The target was Methyltransferase type 11 from Gammaproteobacteria.

Target sequence: MMNISFSEPERLKAIFDSENREEWQKTSHIIRSLALKENEIIADIGAGTGYFSEIFSHTIKEGKIYSIDCEPNMVAYMRNRFSSEAFNNIKVILSQPDDPSIPPRVDTVFIANTYRFIQNRDAFLNKMREQTSRKTKFVIVDFRGSNARVSPQLAIDEVQRAGFEVVDFDVAGCPEHYILTFTLN

Starting minibinder sequence: QSSEAVRNRLFAKQFDKILEMLKDAVDDGRIVSEEDIDKRLENFDFLNKEKLKELKSKVEAYLASR

This is the structural model for those sequences.
Amino acid sequence: MMNISFSEPERLKAIFDSENREEWQKTSHIIRSLALKENEIIADIGAGTGYFSEIFSHTIKEGKIYSIDCEPNMVAYMRNRFSSEAFNNIKVILSQPDDPSIPPRVDTVFIANTYRFIQNRDAFLNKMREQTSRKTKFVIVDFRGSNARVSPQLAIDEVQRAGFEVVDFDVAGCPEHYILTFTLN
Amino acid sequence: QSSEAVRNRLFAKQFDKILEMLKDAVDDGRIVSEEDIDKRLENFDFLNKEKLKELKSKVEAYLASR
Repeated sequence: MMNISFSEPERLKAIFDSENREEWQKTSHIIRSLALKENEIIADIGAGTGYFSEIFSHTIKEGKIYSIDCEPNMVAYMRNRFSSEAFNNIKVILSQPDDPSIPPRVDTVFIANTYRFIQNRDAFLNKMREQTSRKTKFVIVDFRGSNARVSPQLAIDEVQRAGFEVVDFDVAGCPEHYILTFTLN
Repeated sequence: QSSEAVRNRLFAKQFDKILEMLKDAVDDGRIVSEEDIDKRLENFDFLNKEKLKELKSKVEAYLASR
């Protein structure tokens, strides 16, 4: 864009609205792909500031969200953010770096923008398998550019090596990310 | 099946979806040149070279048809 001085507010608004639209479309696609039930029990691994956890809290009215992060500052942030009665279906958990710390009886384990940063992913996956059951669904959403720390190819190989069965892989709904769905067989 | 065989089947299932997404980008004016196609294909470098070449060829043909 060249001459920004005359229409700068309108042009800036259009840029921000376009970026917000793209983010909403990506988030909506991810949420639909999870097929969450009203009574779902979901573990949000690497929940960070709680972006997805808040969205889950509105969808899962009769269930529970475990918002799990290994960074104490993120856990403190989320405990404050989710302190009101409106978020009584959220429980925040401090974990360890290579240990997802998944509570019993979780239906879905959701790992967004986290997997590529795990130092010992084999140990993490082994603990995840030990902490869950054959009825649990696992979903990784992560970056897939040429500069990705963990390519989709590597992620698929690692979860298979850890004894999981890959049931779906989607790259079309998110321009910069993949969605990898797997279970214990 | 081998890990490679599983990967190849999963990636092949995505080919048609990726093609439709790229055609939508052409229709929306987000792809208007070969350079735009090449930039977008960088996001799918997990596909093998033959599949990337096929995607590029199909998107170029679609762009030219507009």

All structures and outcomes here were computed, so every judgement of binding rests on predicted interface scores and not on experiment.

## Trial 1: M21Q

M21Q scored level with the starting design, which remained the template, the best design so far. The change put a polar amide in place of a hydrophobic side chain in helix 1. Neither design docked convincingly, so there were no contacts to compare.

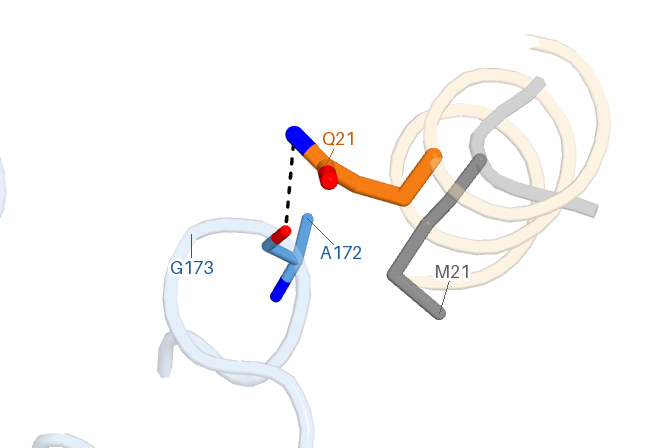
M21Q near target A172 and G173, with the old side chain gray, the new one orange and target residues blue. In every panel, a dashed line is a polar contact in that particular model; the description keeps to bonds found in a majority of the models.

## Trial 2: R7Q/F11M

R7Q/F11M scored below the template and was dropped. Helix 1 lost a positive charge and an aromatic ring, but the binder's placement stayed uncertain, leaving the decline unexplained.

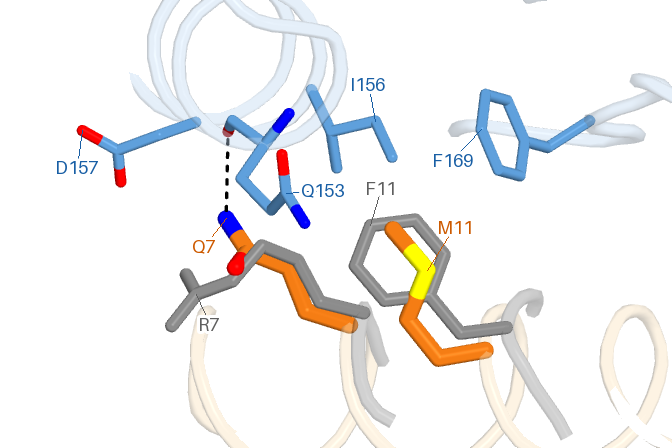
R7Q/F11M with target Q153, I156, D157 and F169.

## Trial 3: Q14L/K51V

Q14L/K51V was inferior by the score. Hydrophobic side chains replaced polar ones in helices 1 and 3 without yielding a reliable pose, and neither change could be blamed individually.

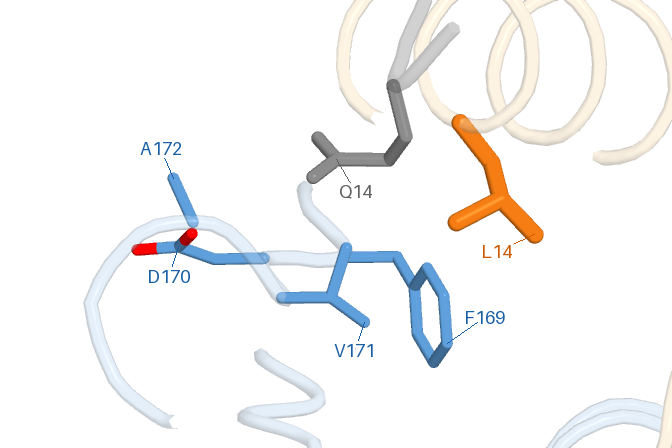
Q14L with target F169, D170, V171 and A172.

## Trial 4: S3Q/L10I

S3Q/L10I scored about the same as the template and was not kept. It did, however, give helix 1 a defined position. Binder Q3 lay against target D157 and hydrogen-bonded to its backbone, while I10 met the nonpolar side chains of target I156, V166 and F169.

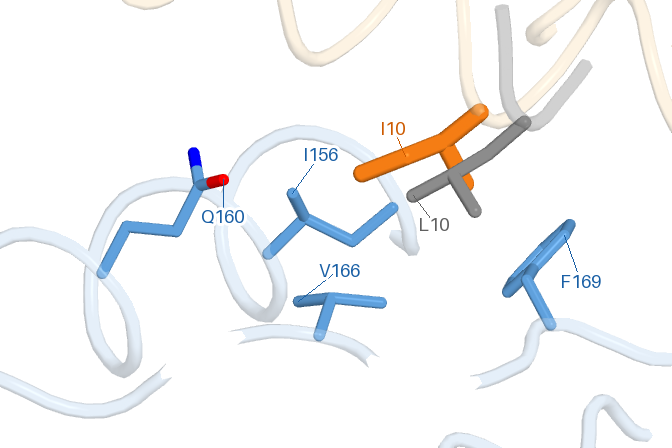
L10I with target I156, Q160, V166 and F169.

## Trial 5: L10H/Q14L

With L10H/Q14L, the score fell below the template's. Helix 1 became more polar at one position and less polar a turn later, and no dependable pose emerged. Both variants containing Q14L had now lost ground, although neither tested it alone.

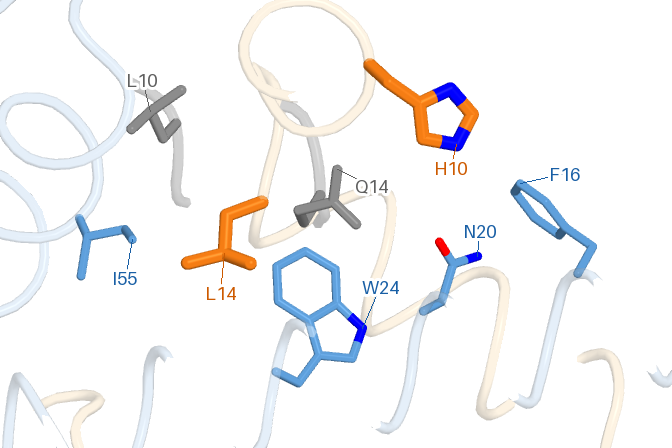
L10H/Q14L near target F16, N20, W24 and I55, with the old binder laid onto the new pose.

## Trial 6: F11L/K17E

F11L/K17E also scored below the template. It removed a ring and reversed a charge in helix 1, but the docking was too uncertain to suggest a cause.

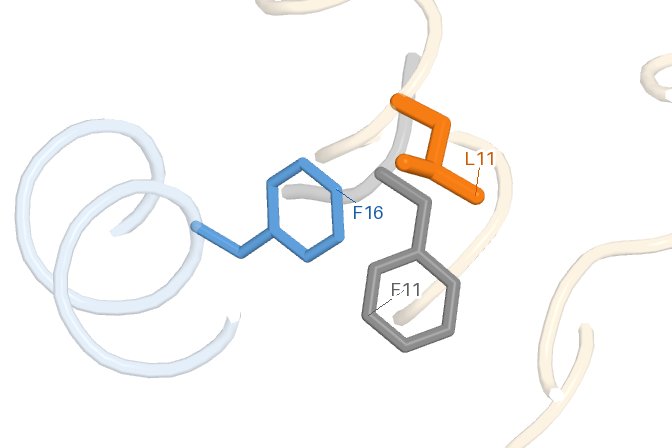
F11L near target F16, with the old binder laid onto the new pose.

## Trial 7: L10F/M21Q

L10F/M21Q scored above the starting design and became the template. The previously unsettled binder now had a defined pose, with F10 resting on target strand residues V167, D168 and F169, and Q21 hydrogen-bonding to the backbone of target A172. Because M21Q alone had made little difference, the phenylalanine probably drove the gain, perhaps with help from Q21. Its broad, flat ring may suit the surface of this strand.

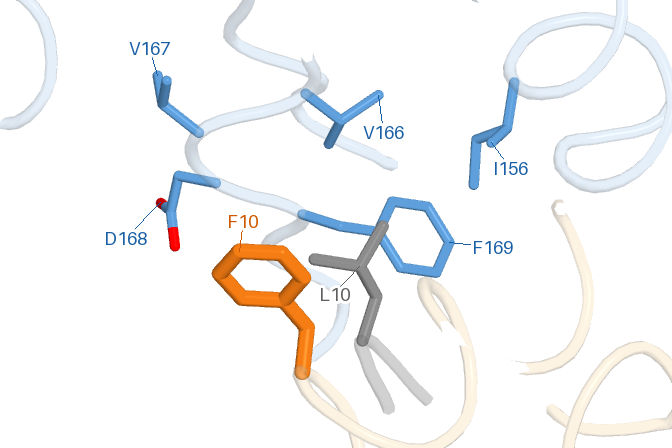
L10F with target I156, V166, V167, D168 and F169.

## Trial 8: R7T

R7T was superior by the score and was carried forward. In helix 1, the arginine had reached across target Q153, I156 and F169, whereas threonine touched only Q153. The design thus improved with fewer contacts at this position, suggesting that a long, charged side chain fitted poorly against the partly nonpolar patch.

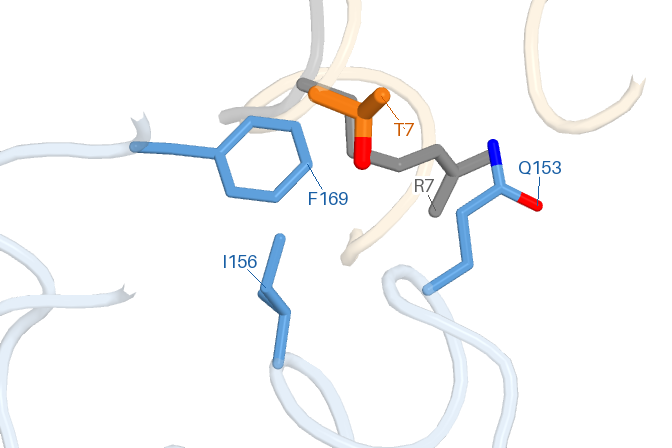
R7T with target Q153, I156 and F169.

## Trial 9: Q1F/N43W

Q1F/N43W scored far below the template. At the binder's N-terminus, the backbone hydrogen bond to target Q160 disappeared, and F1 found no stable partner. In helix 2, N43 had bonded through its own backbone to target R144, and also to the backbone of target P175. W43 instead lay against target R144, P152, F169 and V171, while binder F46 lost its contact with R144. The tryptophan may have intruded on the site of F46, though either change could have been costly.

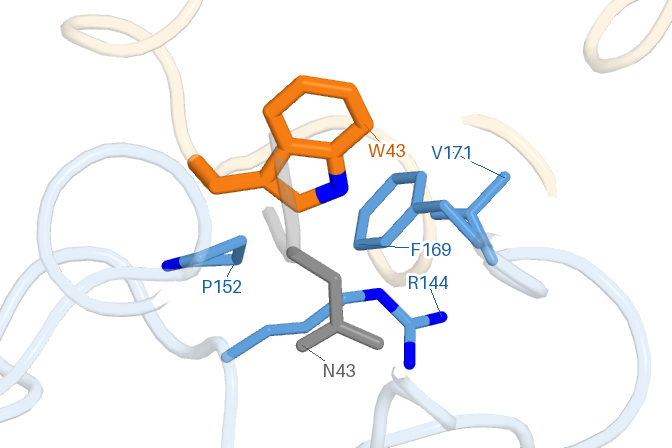
N43W with target R144, P152, F169 and V171, the old binder laid onto the new pose.

## Trial 10: Q14H

Q14H alone was far inferior by the score. From helix 1, Q14 had hydrogen-bonded to the backbone of target F169, V171 and A172 and rested against D170. With histidine, the binder could no longer be placed reliably. A flexible amide can both donate and accept hydrogen bonds along an exposed backbone, and the rigid ring probably could not reproduce that geometry.

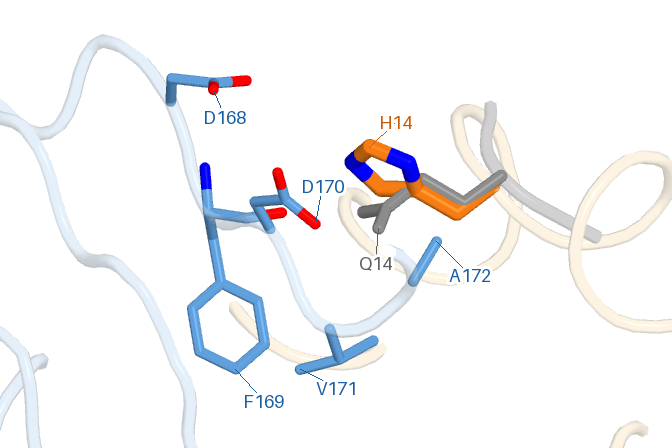
Q14H with target D168 through A172, the variant laid onto the earlier design's pose.

## Trial 11: E4N/T7R

E4N/T7R fell far below the template in score. Both changes lay in helix 1. Binder E4 had only grazed target Q153, whereas N4 hydrogen-bonded to it. The restored R7 did so too and again covered target I156 and F169, while binder S3 gained a bond to target D157. These added contacts did not explain the loss. The result agreed with the earlier evidence against arginine here, although E4N may have contributed.

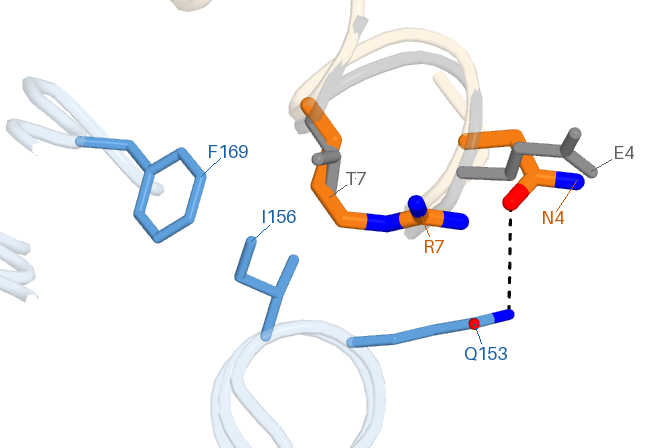
E4N/T7R with target Q153, I156 and F169.

## Trial 12: E42R/N43S

E42R/N43S, in helix 2, scored above the template and replaced it. Binder E42 had made no lasting contact, and R42 merely brushed target G145 and S146. S43 kept the asparagine's bonds to target R144 and the P175 backbone, and added packing and a further hydrogen bond with R144. A small hydroxyl side chain plausibly fitted more closely between these loops, but its effect could not be separated from the charge reversal beside it.

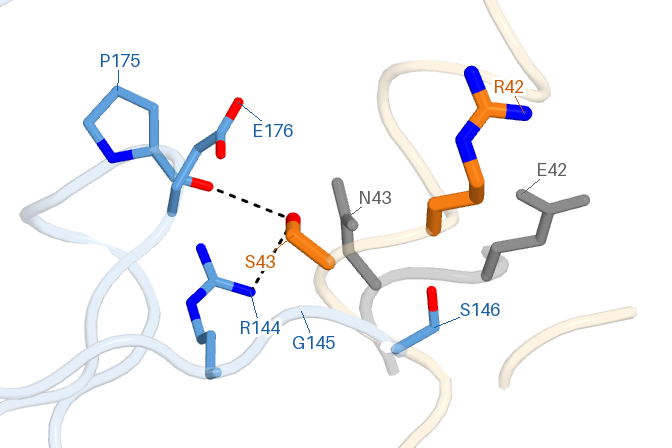
E42R/N43S with target R144, G145, S146, P175 and E176.

## Trial 13: F10L/F46L

By the score, F10L/F46L was far inferior. Binder F10 had covered target V167, D168 and F169, and F46, in a loop, had nestled against target R144, P152, F169 and V171. With leucine at both positions, the pose became uncertain. The smaller side chains presumably could not fill in for the rings, though the share of each was unresolved.

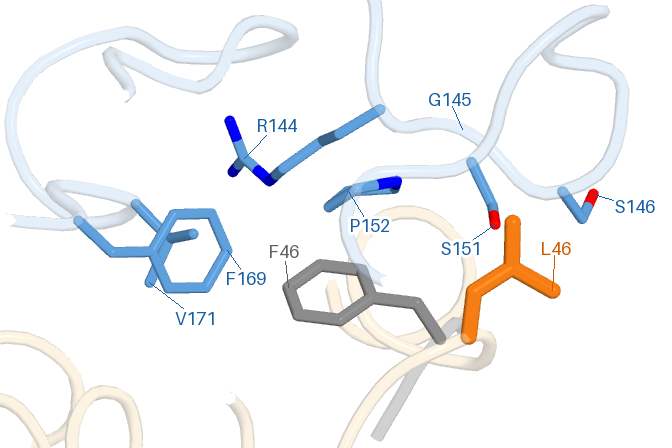
F46L with target R144, P152, F169, V171 and nearby residues.

## Trial 14: S3H/V6L

S3H/V6L scored far below the template. Binder H3 kept the serine's contacts with target I156 and D157 and added Q153, but L6 touched only target V166, where valine had also reached I156. Elsewhere, binder F10 lost target V167, and binder R30 came close to the like-charged target R21. Extra bulk early in helix 1 may have disturbed its seating.

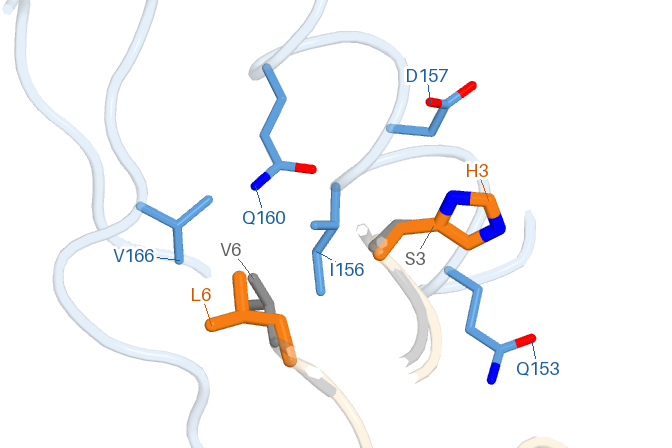
S3H/V6L with target Q153, I156, D157, Q160 and V166.

## Trial 15: F10I/I18L

F10I/I18L, both in helix 1, proved far inferior by the score. Binder I10 contacted target I156, V166 and F169, as in trial 4, abandoning the ring's contacts with V167 and D168. L18 added target V171 to the isoleucine's contact with A172. The pose shifted: binder T7 bonded to target Q160 and F11 met Q153 and I156, while binder Q1 lost its bond to Q160 and S3 left I156 and D157. The ring may have held the helix in register, although I18L was not tested separately.

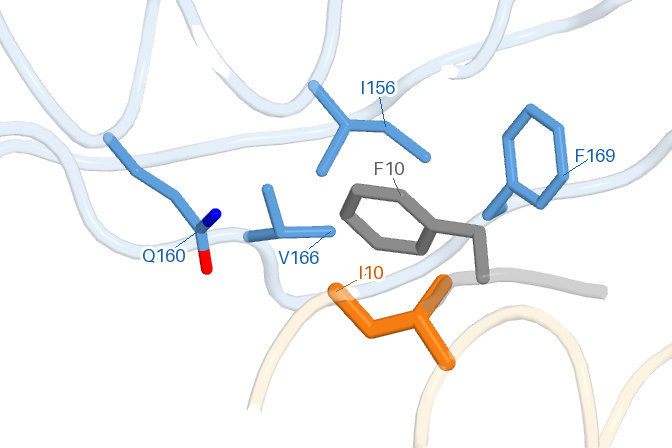
F10I with target I156, Q160, V166 and F169, the old binder laid onto the new pose.

## Trial 16: T7V/K53A

T7V/K53A scored above the template and was adopted. Binder V7 kept the threonine's contact with target Q153 and added F169, and the backbone of binder F46 gained a hydrogen bond to Q153. Position 53, in helix 3, had no persistent target contact with either residue. Exchanging a hydroxyl for a methyl probably suited the neighbouring aromatic ring, though an indirect benefit from K53A remained possible.

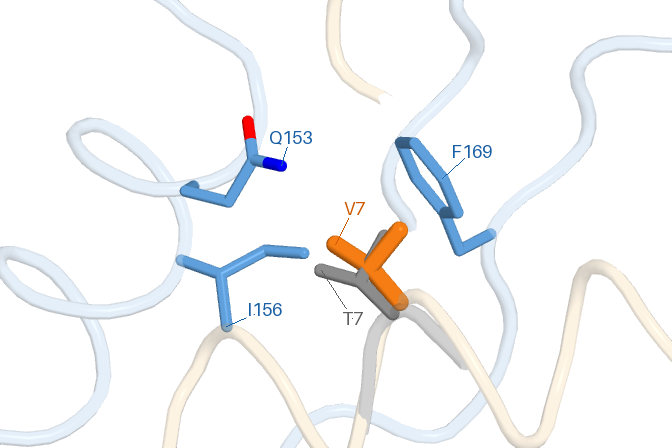
T7V with target Q153, I156 and F169.

## Trial 17: K13R/I18F

K13R/I18F scored far below the template and was discarded. In helix 1, neither lysine nor arginine at position 13 engaged the target consistently. Binder I18 had touched target V171 and A172 in this template, but F18 retained only A172. The ring may have fitted this loop poorly, although K13R could have shared in the loss.

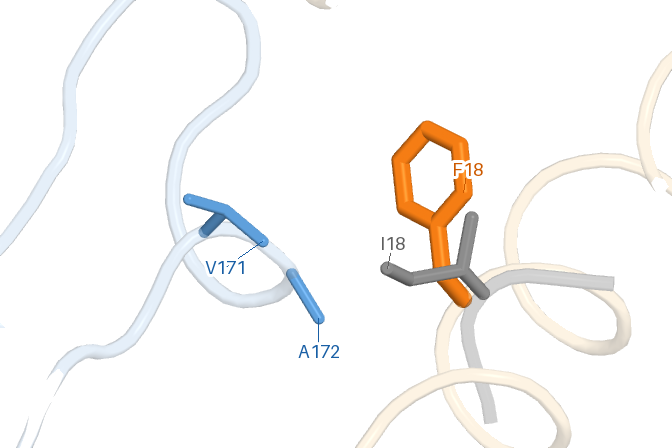
I18F with target V171 and A172.

## The resulting design

The best design came from trial 16 and differed from the start by R7V/L10F/M21Q/E42R/N43S/K53A. It scored far above the starting design, and its interface was predicted with confidence.

Final sequence: QSSEAVVNRFFAKQFDKILEQLKDAVDDGRIVSEEDIDKRLRSFDFLNKEKLAELKSKVEAYLASR

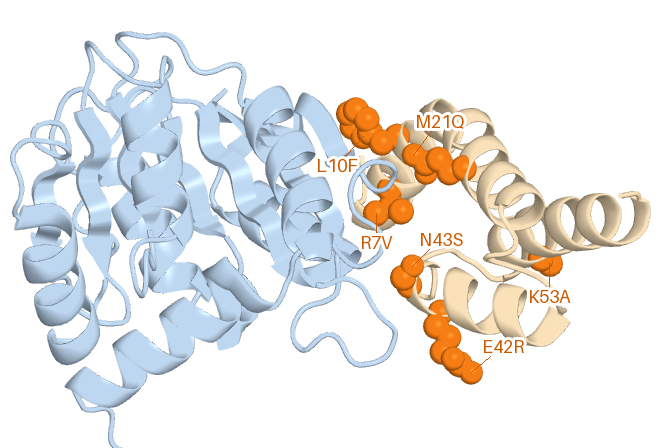
The final complex, with the target pale blue, the binder pale orange and side chains that differ from the start as orange spheres.

The predictions favored a binder that surrounded target F169 with nonpolar side chains: a compact valine at binder position 7 and phenylalanines at 10 and 46. Binder V6 and I18 extended this packing to target I156/V166 and V171/A172, respectively, while F44 lay against target R144 and V171.

Polar anchors completed the modelled interface. Glutamine at position 14 bonded to the target backbone at F169, V171 and A172, and Q21 also reached A172. Small serines were favored at position 3, beside the target helix, and at 43, between target R144 and P175.

The clearest things to avoid were histidine at 14 and arginine at 7. Paired changes also argued, less directly, against removing the rings at 10 and 46 or adding bulk at 3, 6, 18 and 43. Predicted binding appeared to depend more on side-chain fit than on the number of contacts.